Reshaping a nanobody against a DUF2190 family protein

The target was a small protein of the DUF2190 family from Alphaproteobacteria, or possibly a single domain of it. The binding site spanned several strands and loops, a surface rich in small and polar residues.

Target sequence: MRNYIQKGDTLTFTSADPVTSGQGVVMNALFGIAATSAAANQPFEASVVGVFELPKVAGAIAPGAKVYWKADTANVTTTATGNKLIGAATEAAADTATTVRVRLNGSV

Starting nanobody: QVQLQESGGGLVQAGGSLRLSCAVSGIAVSKANMYWYRQAPGKQRELVAIIWSEGGTNYADSAKGRFTISRDNTKNTVYLQMDNLKPEDTAVYYCNAMRGLRKYWGQGTQVTVSS

Folding the sequences together gives this model.
């Protein structure tokens, strides 16, 4: 394909702050999970699609629910206001569950 | 680097009380979910209590009404107040935090409840 570059599951970014592998990162409209660590202003790889098990806020999350990243606490929430849409829950998470399984949609 | 250090375990008589502490560095307890787990001999590690980053709490059925999780944001410390202790509460108690895909554990503190 003439205009195909790459699959787009993992992208290269830079950040003004250091990045640690496993960290959730917001890059304007995109969200990903850092696959590598990097010093400030050095390139790192992040997965922008895929299914990840991430910590959540209090409360149950229904399967298929839209979920958002709450950057200040590094948690997944169903509250849209002030948070970044990142995808949907692939399974139910009970009220007391510590994590939720999220499919990152890679969309804006 | 994130570090968790439990303290306050020991031997206590049934019906007694004990307060566990988890000193945390590298992450603000006010901006993370904090957890207490326990592991009795021959059993799997089990969740005991949660304090959510937003301040709410949840408890395992075995802990409800007897245990209270709390935090002190100025000392960056999480507590587990355990009242009306039973021999079944005998276990190593662990403090835990999760950030992104990473989990952080303390070394554990032993709680022994005698009859």

All structures and changes in binding described here were computational predictions rather than laboratory observations. Residues are numbered sequentially along each chain, not by an antibody scheme.

The starting nanobody used all three of its binding loops. In CDR1, Asn33 hydrogen-bonded to target Asn75 and the backbone of target Lys56. CDR2 lay along target Lys56 to Ala58 and reached target Thr73, Asn75, Asp95 and Thr96, while CDR3 covered the surface around target Gly22 and Pro55. Each trial altered the best design so far, called the parent sequence, and was compared with it.

Trial 1, Ala28Ser + Trp52Phe, gave what was predicted to be a worse binder. Binder Ala28 had no steady contact with the target, whereas Trp52 rested against target Lys56, Val57 and Ala58. The smaller phenyl ring may have fitted that stretch less well, but the variant could not be placed reliably, and the two changes were not tested separately. Neither was kept.

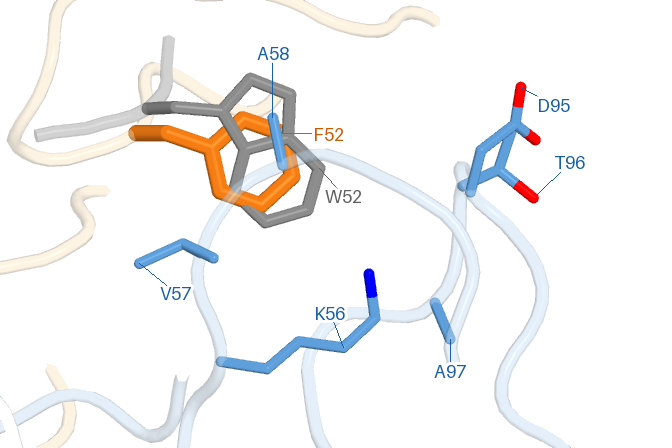
Trp52Phe near target Lys56 to Ala58 and Asp95 to Ala97, with the old side chain gray, the new one orange and target residues blue. Here and below, any dashes link polar atoms that lie close in one sampled model; only those that persist from model to model count as bonds in the text.

After Trp52Ser + Ser53Thr in trial 2, the predicted affinity was far lower. Serine removed the binder's broad ring at position 52, while threonine added a methyl group where binder Ser53 touched target Thr73 and hydrogen-bonded to target Asn75. Lost packing and crowding were both plausible, although no dependable structure emerged to distinguish them. The parent sequence stood.

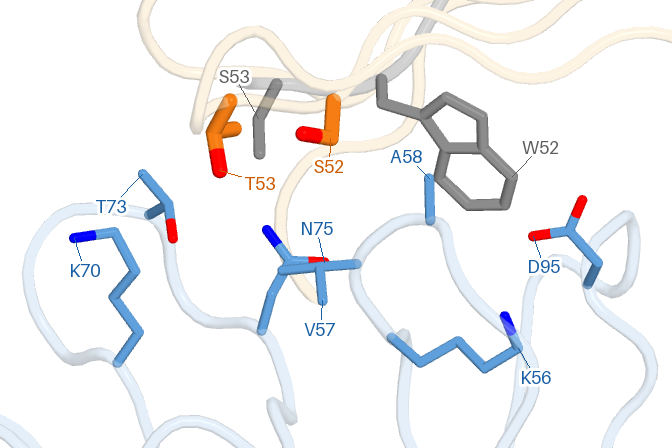
Trp52Ser + Ser53Thr near target Lys56 to Ala58, Thr73 and Asn75.

Under Tyr35Phe + Glu54His + Met98Phe in trial 3, computed affinity fell sharply. Binder Tyr35 had lain against target Thr98, Glu54 against target Val57, and Met98 against target Leu54, Pro55 and Thr99. The changes removed a hydroxyl and a negative charge and replaced a flexible chain with a rigid ring. With the variant's placement uncertain, the cause remained open, and all three were discarded.

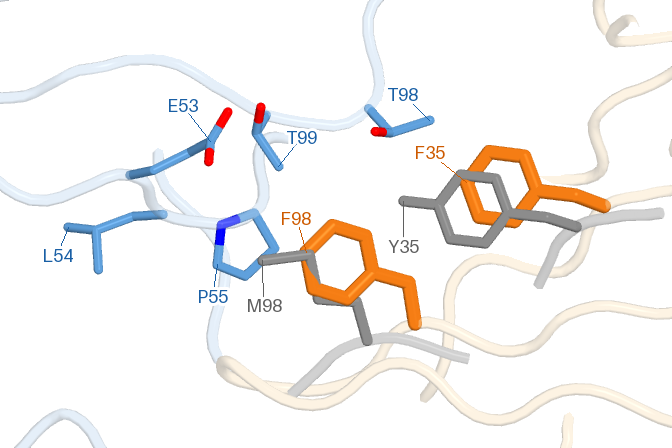
Met98Phe and Tyr35Phe with target Glu53 to Pro55, Thr98 and Thr99.

Judged against the parent sequence, the Lys31Arg + Leu101Lys variant of trial 4 had a looser predicted hold. Binder Lys31 only grazed target Asp72 and Thr73, but Leu101 nestled against target Gly22, Ile33 and Phe52 and shared a backbone hydrogen bond with that glycine. Bringing a charge into such nonpolar surroundings was a possible cost, though the new contacts could not be established. The pair was dropped.

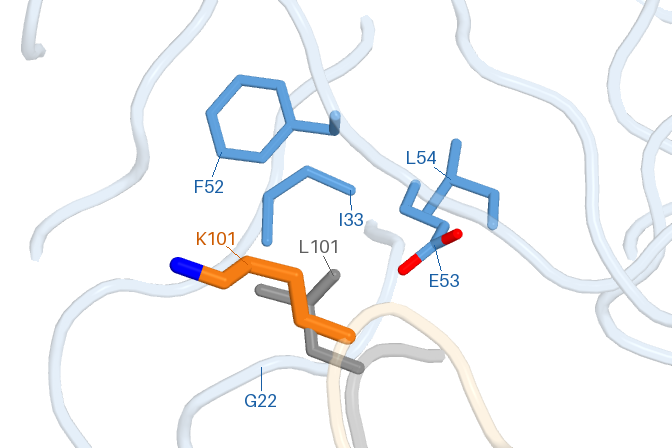
Leu101Lys with target Gly22, Ile33 and Phe52 to Leu54.

Trial 5, Gly100Ala + Arg102Ile, was modelled as a poorer binder. Binder Gly100 had only brushed the target, and alanine added contact with target Gln23. However, binder Arg102 had hydrogen-bonded to the backbone of target Ser21, whereas isoleucine merely skimmed target Thr20. Binder Leu101 also exchanged target Phe52 for Leu54. The lost hydrogen bond may have outweighed the added packing, and neither change was retained.

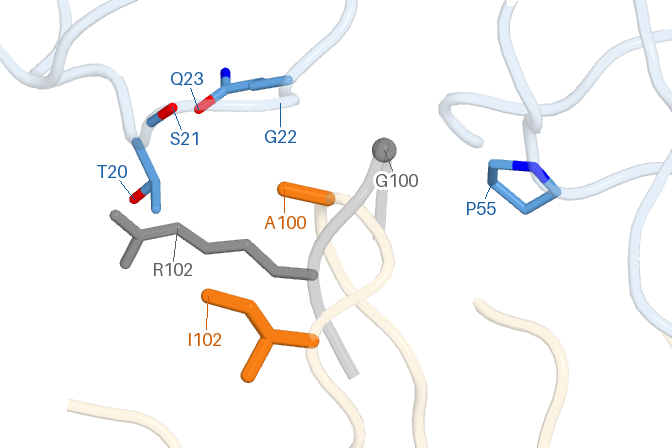
Gly100Ala + Arg102Ile with target Thr20 to Gln23 and Pro55.

After Gly100Leu alone, in trial 6, the expected affinity was lower. The binder's glycine had lightly touched target Gly22, Glu53, Leu54 and Pro55, and the leucine variant found no well-defined position. Glycine fits tight spaces and permits backbone angles that other residues resist, and either property could have mattered. Glycine stayed.

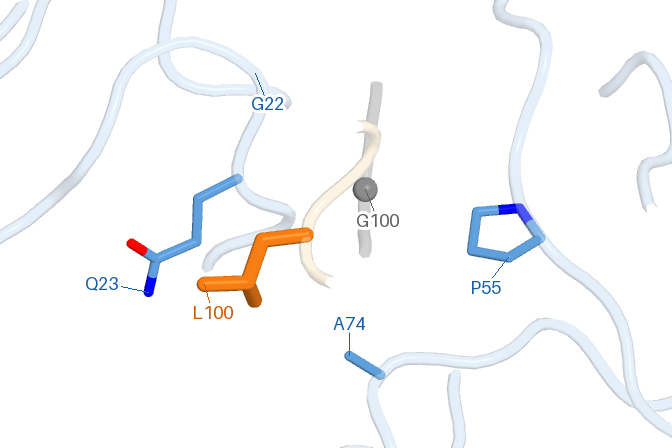
Gly100Leu with target Gly22, Gln23, Pro55 and Ala74.

Under Ser53Asp + Gly100Val in trial 7, predicted affinity went down. Aspartate put a charge where the binder's small hydroxyl had met target Thr73 and Asn75, and valine put a branched side chain close to target Gly22. Either might have disturbed the fit, but the modelled complex was too uncertain to tell. Both were set aside.

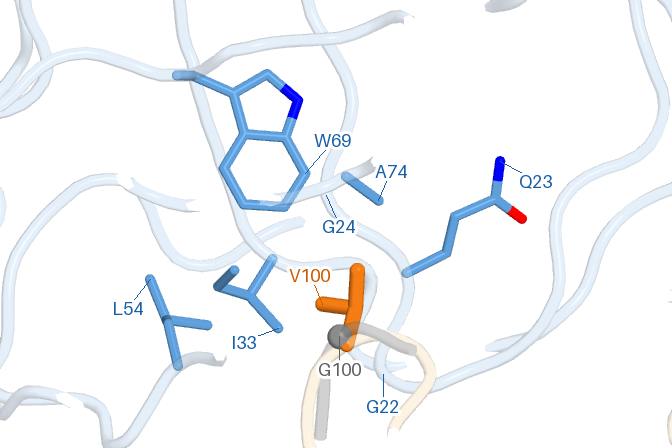
Gly100Val with target Gly22 to Gly24, Ile33, Leu54, Trp69 and Ala74.

Compared with the parent sequence, Ile50Leu + Gly100Ser in trial 8 had a much looser computed hold. Binder Ile50 had leaned on target Thr96, and leucine, though equal in size, branches at a different carbon. No reliable arrangement was found. The result fitted a preference for glycine at binder position 100, although Ile50Leu could also have contributed. The starting design remained the parent sequence.

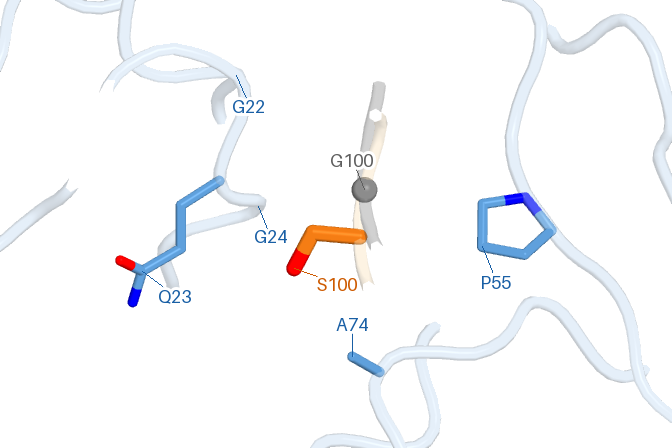
Gly100Ser with target Gly22 to Gly24, Pro55 and Ala74.

Trial 9, Trp52Asp + Asn58Arg + Met98Arg, yielded a better predicted binder. Binder Asp52 gave up the tryptophan's contact with target Lys56, but still touched target Val57 and Ala58 and gained a hydrogen bond to the Ala58 backbone. An exposed backbone NH is a natural partner for a carboxylate. Binder Asn58 had hydrogen-bonded to target Asp95 and touched Thr96; arginine formed a salt bridge with that aspartate and reached target Ala58. Binder Arg98 lost the methionine's packing and only grazed target Thr98 and Thr99.

The nanobody also shifted on the target. Its Leu47 met target Thr96, its Ser53 hydrogen-bonded to target Thr73, and its Arg99 hydrogen-bonded to the backbone of target Asp72. Binder Leu101 left target Ile33 and Phe52 and lost its backbone bond to target Gly22. The new polar contacts probably repaid these losses, though no single change could be credited. All three entered the parent sequence.

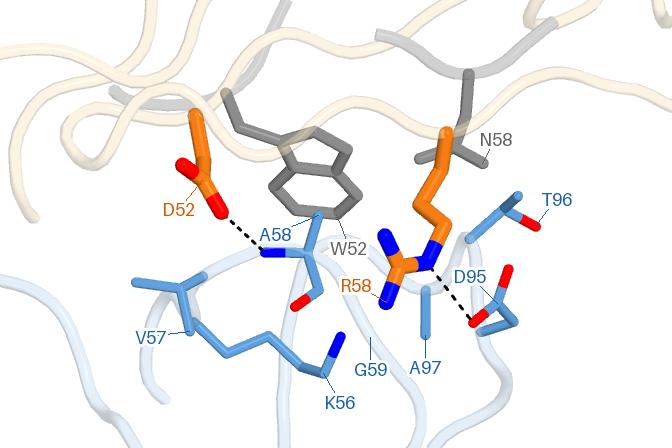
Trp52Asp and Asn58Arg with target Lys56 to Gly59 and Asp95 to Ala97.

After Arg99Pro in trial 10, modelled affinity was far lower. Binder Arg99 had hydrogen-bonded to the backbone of target Asp72 and rested on target Thr73, whereas the variant had no trustworthy placement. Proline cannot donate a hydrogen bond and restricts the backbone, so it may have both removed that contact and distorted CDR3. It was rejected.

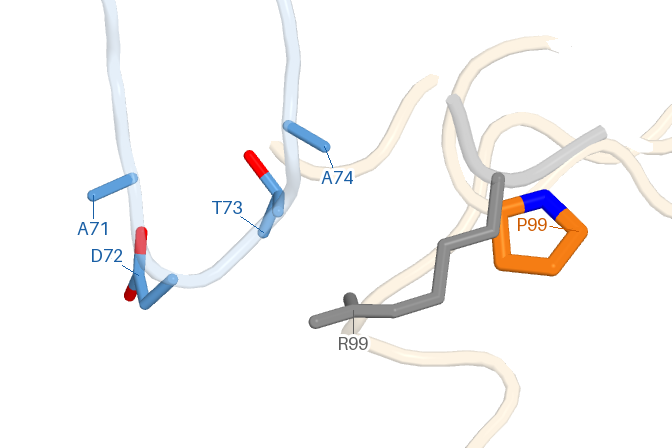
Arg99Pro with target Ala71 to Ala74.

Under Arg58Lys + Arg99Lys in trial 11, predicted affinity went up. Binder Lys58 preserved the salt bridge to target Asp95 and the contact with Ala58, and added target Gly59. Binder Lys99 kept the arginine's contacts with target Asp72 and Thr73. Elsewhere, binder Ile50 reached target Ala58, while Ser53 lost its hydrogen bond to target Thr73. Lysine's smaller charged tip may have fitted better at one position or both. The two lysines were carried forward.

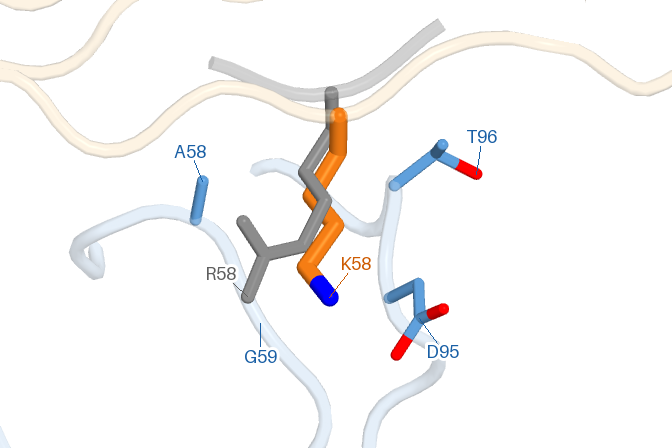
Arg58Lys with target Ala58, Gly59, Asp95 and Thr96.

Set against this parent sequence, Tyr35Trp in trial 12 had a far looser predicted hold. The binder's tyrosine had sat against target Thr98, and the larger double ring may have lacked room there, although the variant's contacts could not be resolved. Tyrosine was retained.

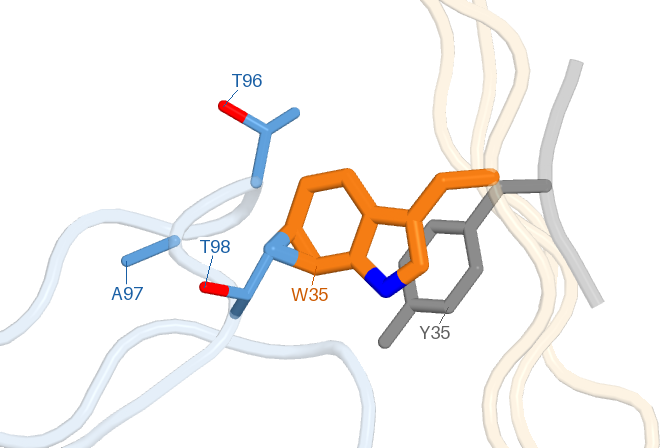
Tyr35Trp with target Thr96 to Thr98.

Trial 13, Asn33Gln + Tyr59His + Lys99Thr, was computed to be a much worse binder. Binder Asn33 had bridged target Asn75 and the Lys56 backbone, a geometry that glutamine's extra methylene could have spoiled. Threonine was perhaps too short to replace binder Lys99 at target Asp72, while binder Tyr59 had scarcely touched target Thr96. No convincing complex was available to test these ideas, and the changes were discarded.

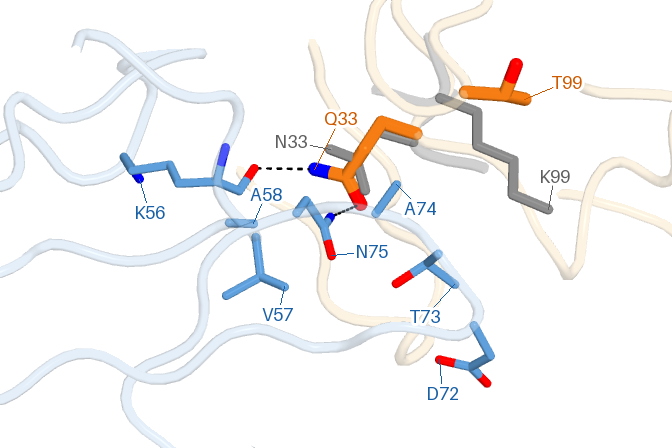
Asn33Gln and Lys99Thr with target Lys56 to Ala58 and Asp72 to Asn75.

After Asn33Tyr + Asp52Phe + Lys58Arg in trial 14, expected affinity was much lower. The binder's short Asn33 and Asp52 had hydrogen-bonded to the target backbone at Lys56 and Ala58, and the variant could not be positioned with confidence. Since arginine at binder position 58 had already paired with target Asp95, the bulky rings were the likelier cause. The parent sequence was unchanged.

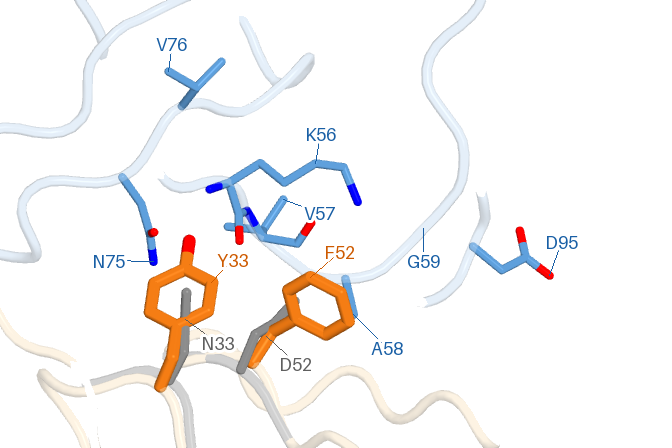
Asn33Tyr and Asp52Phe, laid onto the earlier design's pose, with target Lys56 to Gly59, Asn75 and Asp95.

Under Ser53Lys in trial 15, computed affinity dropped steeply. The binder's serine had fitted against target Thr73 and Asn75. A long, charged chain may have been too much for that space, though where it would lie was uncertain. Serine stayed.

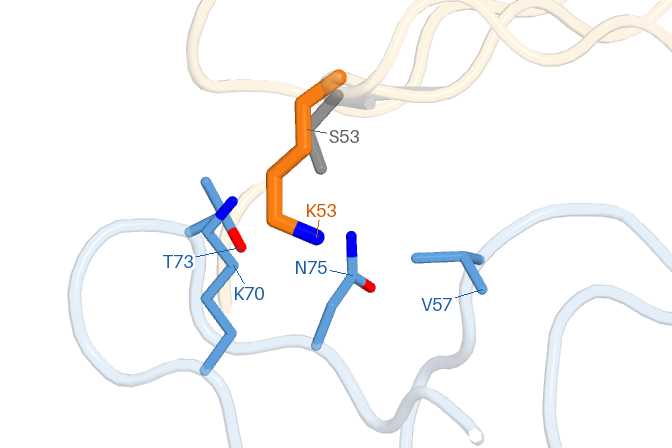
Ser53Lys, laid onto the earlier design's pose, with target Val57, Lys70, Thr73 and Asn75.

Relative to the parent sequence, Tyr35Asn + Ser53Thr + Gly56Ser in trial 16 had a much weaker predicted hold. Binder Thr53 kept the serine's contacts with target Thr73 and Asn75, and Ser56, like glycine, only brushed target Ala58. Binder Asn35, however, lost the tyrosine's contact with target Thr98, and Lys99 let go of target Asp72 and Thr73. The missing ring may have helped seat the nanobody, but its effect was not isolated. None of the changes was kept.

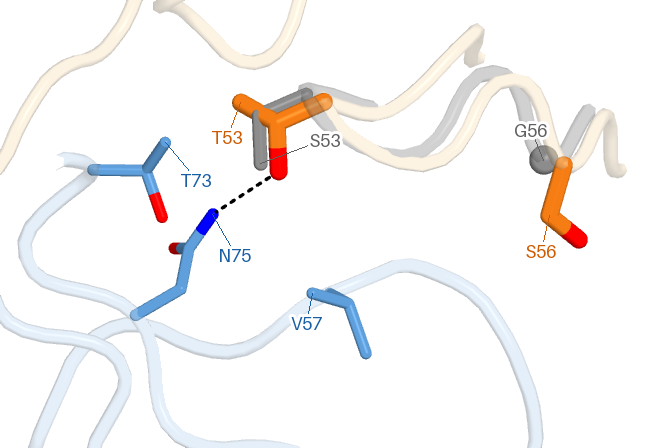
Ser53Thr and Gly56Ser with target Val57, Thr73 and Asn75.

Trial 17, Leu101Ile, was predicted to give a better binder. Both side chains lay against target Thr20, Gly22 and Gln23, so the differences appeared in their neighbours. Binder Gly100 gained a backbone-to-backbone hydrogen bond with target Ala74, and binder Arg102 gained a hydrogen bond to target Thr20. Isoleucine branches next to the backbone and may have steadied CDR3 in a shape suited to these bonds. The change was kept.

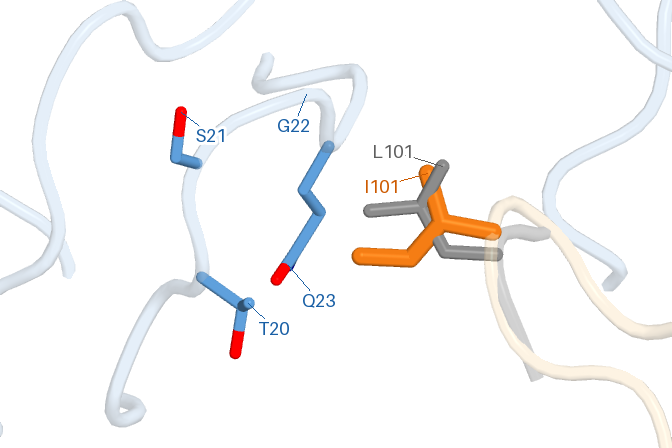
Leu101Ile with target Thr20 to Gln23.

The best design thus carried Trp52Asp + Asn58Lys + Met98Arg + Arg99Lys + Leu101Ile. It was predicted to bind far better than the starting nanobody, and its interface was modelled with confidence.

Final sequence: QVQLQESGGGLVQAGGSLRLSCAVSGIAVSKANMYWYRQAPGKQRELVAIIDSEGGTKYADSAKGRFTISRDNTKNTVYLQMDNLKPEDTAVYYCNARKGIRKYWGQGTQVTVSS

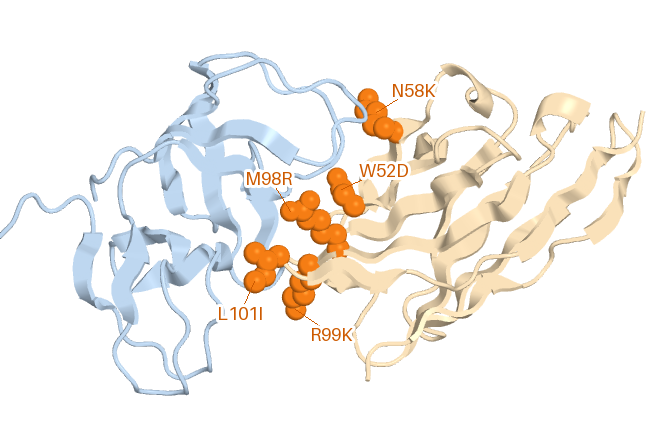
The whole final complex, with the target pale blue, the binder pale orange and side chains that differ from the start as orange spheres.

For this target, the predictions favored short polar side chains at the centre of the interface: binder Asn33 and Ser53 at target Asn75, and binder Asn33 and Asp52 at the backbone of target Lys56 and Ala58. Positive groups met the acidic loops, with binder Lys58 paired to target Asp95, Lys31 paired to target Asp72, and Lys99 bonded to the backbone of that same residue. Packing came from binder Tyr35 on target Thr98, binder Leu47 and Ile50 on target Thr96, binder Arg98 on target Pro55, and the binder's branched, nonpolar Ile101 on target Thr20, Gly22 and Gln23.

The clearest things to avoid, each tested alone, were tryptophan at binder position 35, lysine at 53, proline at 99 and leucine at 100. Combined changes also argued, less firmly, against lengthening Asn33, placing phenylalanine at 52 or putting a charge at 101. Overall, the predictions favored keeping the binder's Tyr35 and Gly100, meeting the target's exposed backbone with compact hydrogen-bonding groups, and placing lysines within reach of its aspartates.